Mutations in a helical minibinder designed against dethiobiotin synthetase BioD

The target was the ATP-dependent dethiobiotin synthetase BioD from Alphaproteobacteria: MKPYFITSTGTNIGKTYLTKLIIDRCRDLKLSINAIKPIISGFDINNYKDSDTGLILRALNKKNIDEVSPWRFKTPISPDAAAKIENTSIDFFELRDFCEKKIKENIINNSYFLIEGVGGTMVPINDKYTVFDLIKTLNIPIILVIGSYLGSISHTLNVLENIKNSDIKLDSIVISQSENDDVGENLTVSSLSQYTQDVPIYFINRNEKNNNHIIDQILKL

The starting design was a 65-residue minibinder: SEEELDEEADAIMWIASAEYRRAEERRERRKGGGDEEADEKDKRLMEVLAALIAFYEERKRRRRQ

Modelled complex:
Amino acid sequence: MKPYFITSTGTNIGKTYLTKLIIDRCRDLKLSINAIKPIISGFDINNYKDSDTGLILRALNKKNIDEVSPWRFKTPISPDAAAKIENTSIDFFELRDFCEKKIKENIINNSYFLIEGVGGTMVPINDKYTVFDLIKTLNIPIILVIGSYLGSISHTLNVLENIKNSDIKLDSIVISQSENDDVGENLTVSSLSQYTQDVPIYFINRNEKNNNHIIDQILKL
Amino acid sequence: SEEELDEEADAIMWIASAEYRRAEERRERRKGGGDEEADEKDKRLMEVLAALIAFYEERKRRRRQ
């Protein structure tokens, strides 16, 4: 059983889609699973069903927002800026302690556990700390979700360089792509494999009817 | 399997490392506070946790050889 931090090279790349697929697969297999997205921006308490938090709650069959996303901001921008606009700040150590408590609980309960990051790895949490600082201090394996857009390889290599210069374990890379395959997909995998020796690279097509075999590989089932 | 053993070792070392840091932070917050019994308990806990981490690190290293 492993906790995983789900991160990405940017916003709206497919983190929540992957999180939901993993939760759904674990539940289908009757495997214990939990997930959090501790920080969310653009959150509307009166209409959150289609938000990342709402999708996670529904997939887990849970209702308590504070168990999943204790740091919530209405303003749909980076969380440090959103917190400032809303006259507050995110206490990094309180955030860390919340995440660590959840990791410990799920390790003890022999449960799969997912922490979904906000935006990409270098998103500021406050004036002093980024999402990457949280990833480093939590020290759990990461799953890196990337896109297939132009420049995705360069953005991915920047993240990989930061990971290489730290003690973070990169467990796998997941390419999240829209409905159409193209030649760029094959070139993306080929280019990345030269820099990611021994790290599995998986491909998830959002139009694919069933990604279960890929999820099983990610979870080592 | 070897993967399952490494996963268990990693989980144990993760918990031990997190508890070690928390004890360290409690001791720092107590400087000048005078609760000597609590400080000694945290010091001993840190020693046990460090030994546990070292034990599992060595076992992982030997499995790779």

The site comprised target residues Arg96, Asp97, Glu100, Ile103, Lys104, Ile107 and Leu138 in helices, and Met1, Lys2, Asn110, Asn139 and Ile140 in loops. The binder met it with its first helix. Binder Trp14 lay against target Glu100, Ile103, Lys104, Ile107 and Ile140 and hydrogen-bonded to the Leu138 backbone, while binder Glu7 hydrogen-bonded to the Met1 backbone. Salt bridges joined binder Glu19 to Lys104, Arg21 to Glu100, Arg22 to Asp97 and Glu100, and Glu25 to Arg96. Arg21 also rested against the like-charged Arg96.

All structures and outcomes described here were predicted, and none rests on a binding measurement. Mutations always refer to the binder, and each trial was built on and compared with the incumbent, the best design up to that point.

Trial 1 combined Trp14Tyr with Arg22Ser and was computed to be unfavorable. Tyrosine kept the hydrogen bond to target Leu138 and the contacts with all three isoleucines, and it reached Met1, but it lost Glu100 and Lys104. Serine gave up the salt bridges to Asp97 and Glu100. Either the smaller ring or the missing charge could have been responsible.

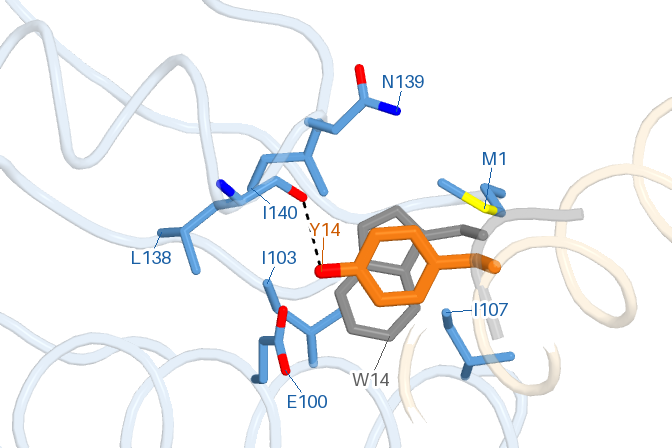
Trp14Tyr among target Met1, Glu100, Ile103, Ile107, Leu138 and Ile140, with the old side chain gray, the new one orange and target residues blue. The close-ups each come from a single predicted structure, whose polar contacts are dashed; only those that persist from model to model count as bonds in the text.

In trial 2, Trp14Leu and Arg22Asn were likewise computed to be unfavorable. Leucine, which has no side-chain hydrogen-bond donor, lost the bond to target Leu138 and lay only against Asn139 and Ile140. Asn22 merely grazed Arg96 and Asp97. Binder Ala11 and Ile15 settled against Ile107 and Lys104, respectively, apparently without making up the difference.

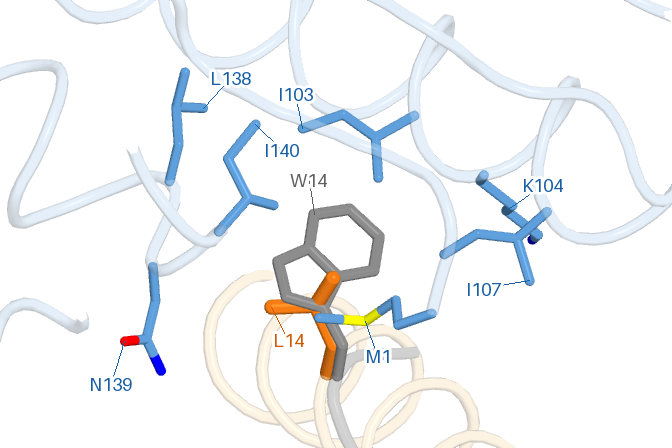
Trp14Leu with target Ile103, Lys104, Ile107, Leu138, Asn139 and Ile140.

Trial 3 introduced Ala11Asn and Tyr56Ala, a pair computed to be favorable. Where alanine had only brushed target Ile107, the longer asparagine rested against it. Position 56, in the second helix, had no lasting target contact before or after. Better coverage of Ile107 was a plausible cause, though an indirect effect of Tyr56Ala could not be excluded. Both mutations passed into the new incumbent.

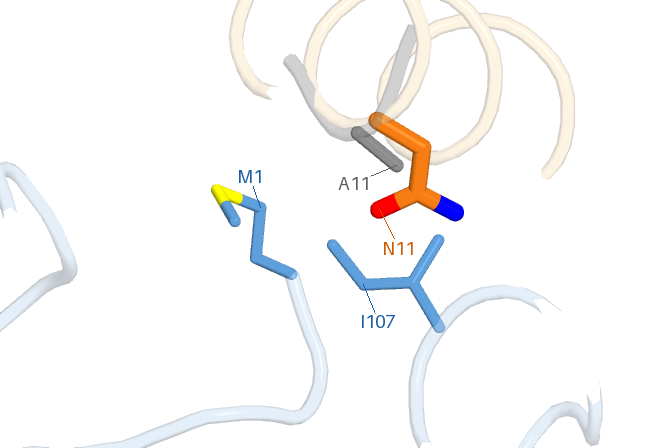
Ala11Asn beside target Met1 and Ile107.

Glu7Gln with Ile15Tyr, in trial 4, gave a result computed to be unfavorable. In the incumbent, Glu7 formed a salt bridge with target Lys2; neutral glutamine stayed against that lysine without the charge pairing. Tyr15 lay on Lys104 and Ile107, where isoleucine had only skimmed Ile107, and binder Trp14 gained Asn139. The added packing may have been worth less than the salt bridge.

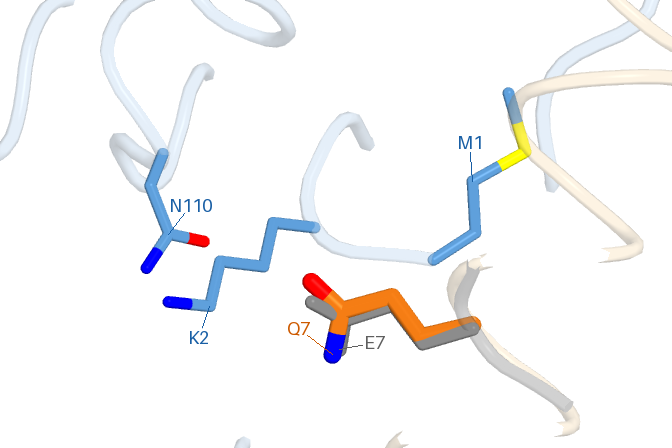
Glu7Gln near target Met1, Lys2 and Asn110.

For trial 5, the combination of Glu7Met, Asp10Phe and Asn11Asp was computed to be unfavorable. Methionine exchanged the salt bridge to target Lys2 for packing on Met1 and Lys2. Phe10 and Asp11 kept their predecessors' partners, Met1 and Ile107. The broken ion pair was one possible cost, and a charge placed against nonpolar Ile107 was another.

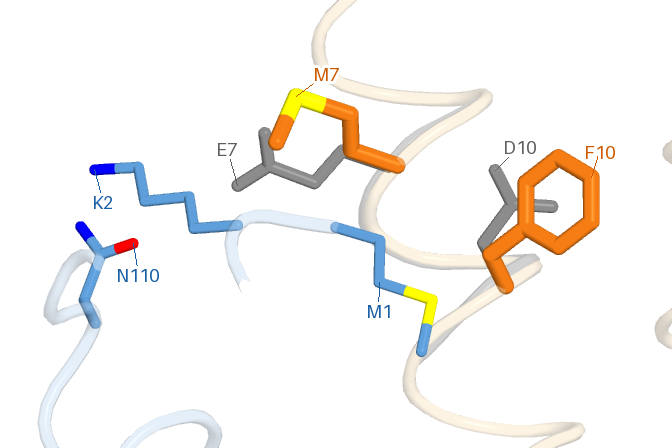
Glu7Met and Asp10Phe near target Met1, Lys2 and Asn110.

Trial 6 made Trp14Met, Arg21Asp and Glu25Gln together and was computed to be strongly unfavorable. The variant could not be placed reliably on the target, so its contacts were unknown. It had removed the broad ring, by then also touching target Met1, and the charge that paired with Arg96, and it had made the partner of Glu100 acidic. Any of these could have mattered.

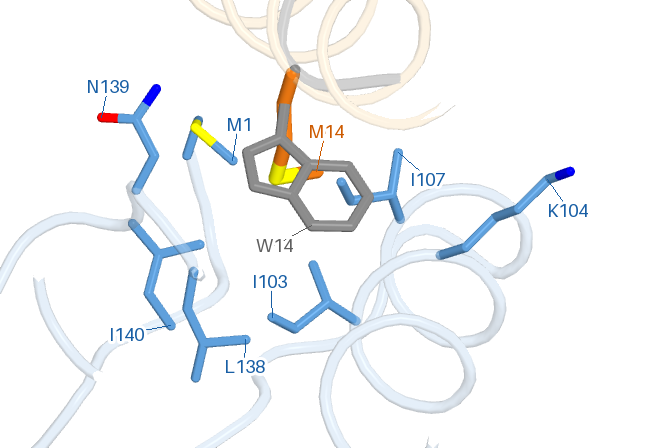
Trp14Met laid onto the earlier design's pose, with target Met1, Ile103, Lys104, Ile107, Leu138 and Ile140.

Asp10Lys, Ala18Arg and Glu19Tyr made up trial 7, which was computed to be highly unfavorable. Again no dependable binding mode emerged. Asp10 had rested on target Met1, Ala18 had lacked a stable contact, and Glu19 had paired with Lys104. All three mutations made the helix more positive, which may have suited a surface bearing Lys2 and Lys104 poorly.

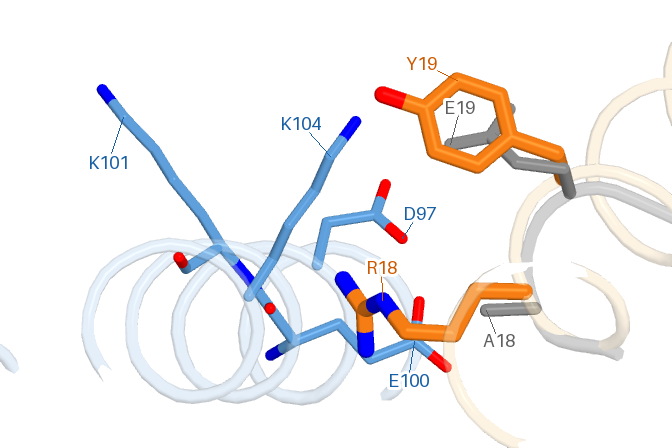
Glu19Tyr and Ala18Arg laid onto the earlier design's pose, with target Asp97, Glu100, Lys101 and Lys104.

In trial 8, Glu7Lys, Ala18Asp and Glu25Phe were computed to be markedly unfavorable, and the position of the binder was left uncertain. The acids that had paired with target Lys2 and Arg96 were both gone. In the earlier arrangement, Lys7 would have faced Lys2 and Asp18 would have neighbored Glu100, so repulsion between like charges was a reasonable suspicion.

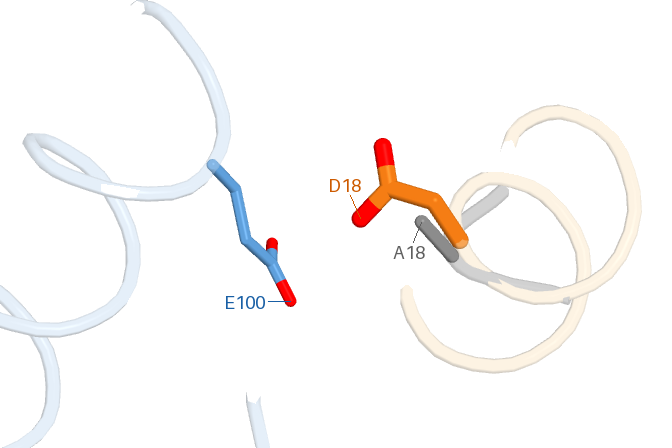
Ala18Asp laid onto the earlier design's pose, beside target Glu100.

Trial 9 paired Glu7Asp with Asp10Tyr and was computed to be unfavorable. The shorter acid kept the salt bridge to target Lys2, packed against that residue and hydrogen-bonded to the Met1 backbone. Tyr10 left Met1 for Lys2 and Pro141 and hydrogen-bonded to the Asn139 backbone. Binder Trp14 lost its contact with Met1, but with so much gained, the contacts did not clearly explain the outcome.

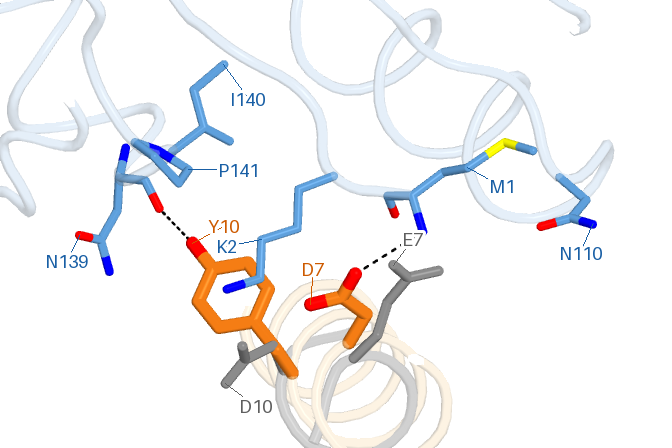
Glu7Asp and Asp10Tyr with target Met1, Lys2, Asn139, Ile140 and Pro141.

Trial 10, comprising Asp10Pro, Trp14Phe and Arg22Lys, was computed to be unfavorable by a wide margin. Phenylalanine retained most of the tryptophan's packing but lost target Lys104 and, lacking a donor, the hydrogen bond to Leu138. Lys22 only grazed Glu100, the arginine's salt-bridge partner, and binder Glu7 no longer paired with Lys2. Pro10 still touched Met1, although proline lacks the backbone amide hydrogen and may have disturbed the helix.

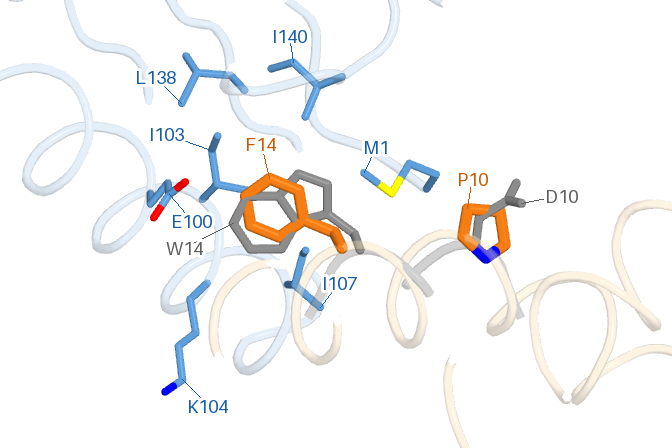
Trp14Phe and Asp10Pro with target Met1, Glu100, Ile103, Lys104, Ile107, Leu138 and Ile140.

With Asp10Met and Trp14Asn, trial 11 was computed to be strongly unfavorable, and no credible placement was found. A small polar side chain would be ill suited to covering the target isoleucines that tryptophan had spanned. That loss was the likelier cause, but the change at position 10, next to Met1, was not tested separately.

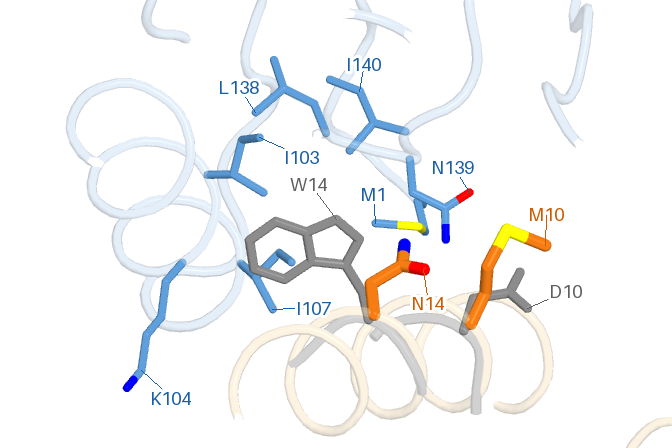
Trp14Asn and Asp10Met laid onto the earlier design's pose, with target Met1, Ile103, Ile107, Leu138 and Ile140.

Trial 12 brought together Ala18Val, Lys41Glu and Arg64His and was computed to be favorable. Valine packed against target Glu100, with which alanine had made no lasting contact, and perhaps filled a small gap without adding charge. Positions 41 and 64, in the second helix, had no stable target contact in either form, though their mutations lowered the net charge and may have contributed. The variant became the incumbent, with all three carried forward.

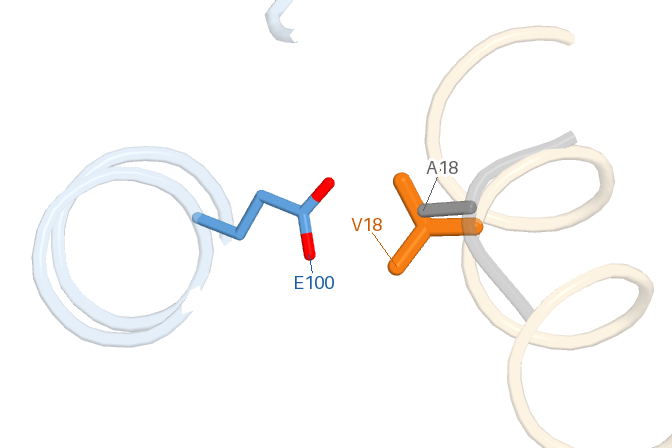
Ala18Val beside target Glu100.

Ile15Thr and Glu25Pro, tested in trial 13, were computed to be severely unfavorable. Threonine, like isoleucine, only brushed target Ile107, while proline abolished the salt bridge to Arg96. Binder Arg22 regained Asp97, but Glu7 traded its Lys2 salt bridge for a hydrogen bond to the Met1 backbone, and Asp10 and Trp14 both lost Met1. Such distant changes suggested that the helix had shifted, possibly because of the proline.

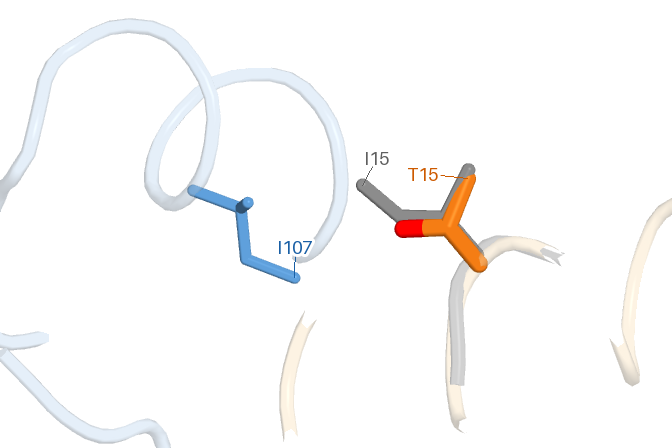
Ile15Thr beside target Ile107.

In trial 14, Leu5Ala with Glu47Leu was computed to be roughly neutral. Neither position engaged the target steadily before or after, consistent with the lack of effect. The incumbent was retained.

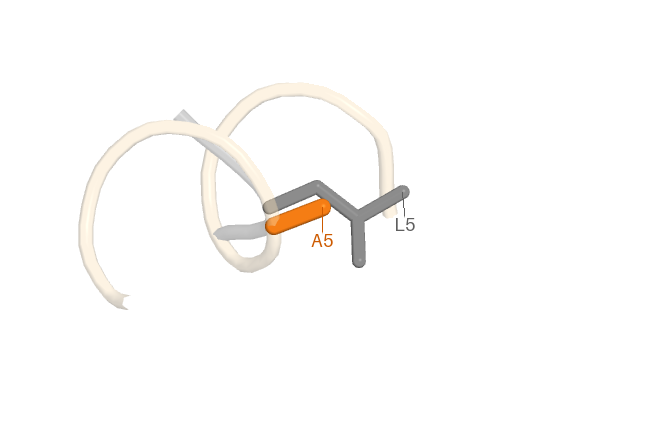
Leu5Ala, with no target residue close enough to be drawn.

Trial 15 joined Glu7Asp, Val18Thr and Glu25Pro and was computed to be strongly unfavorable. Asp7 lost target Lys2 and only skimmed Met1, whereas Thr18 packed on Glu100 as valine had. Pro25 again forfeited the salt bridge to Arg96, and binder Arg22 paired with Asp97 while approaching the like-charged Arg96. The proline shared with trial 13 was a likely contributor, though it was never isolated.

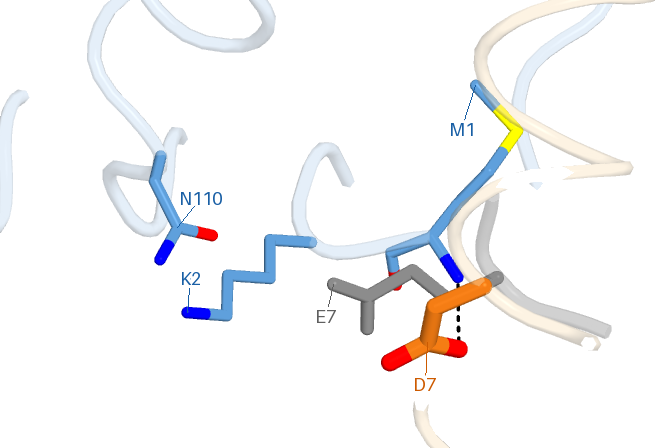
Glu7Asp near target Met1, Lys2 and Asn110.

The best design was that of trial 12, carrying Ala11Asn, Ala18Val, Lys41Glu, Tyr56Ala and Arg64His. It was computed to be far more favorable than the start, with a confidently predicted interface. Its sequence was: SEEELDEEADNIMWIASVEYRRAEERRERRKGGGDEEADEEDKRLMEVLAALIAFAEERKRRRHQ

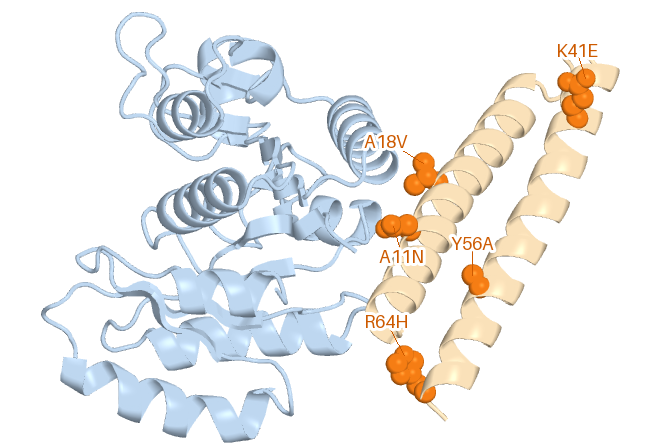
The final complex, with the target pale blue, the binder pale orange and the side chains that differ from the start as orange spheres.

Although no mutation was tested alone, the predictions favored a continuous helix centered on binder Trp14, whose large ring covered target Met1, Glu100, Ile103, Lys104, Ile107 and Ile140 alongside a hydrogen bond to the Leu138 backbone. Around it, they favored modest uncharged side chains, Asn11 against Ile107 and Val18 against Glu100, with Asp10 retained against Met1. They also favored complementary charges along the helix: binder glutamates at 7, 19 and 25 facing target Lys2, Lys104 and Arg96, and arginines at 21 and 22 facing Glu100. The changes to avoid, on these predictions, were smaller residues at 14, loss or reversal of those charges, a charged residue at 18, proline within the binding helix, and aromatic rings at 10 or 15, where extra contacts brought no computed benefit in the combinations tried.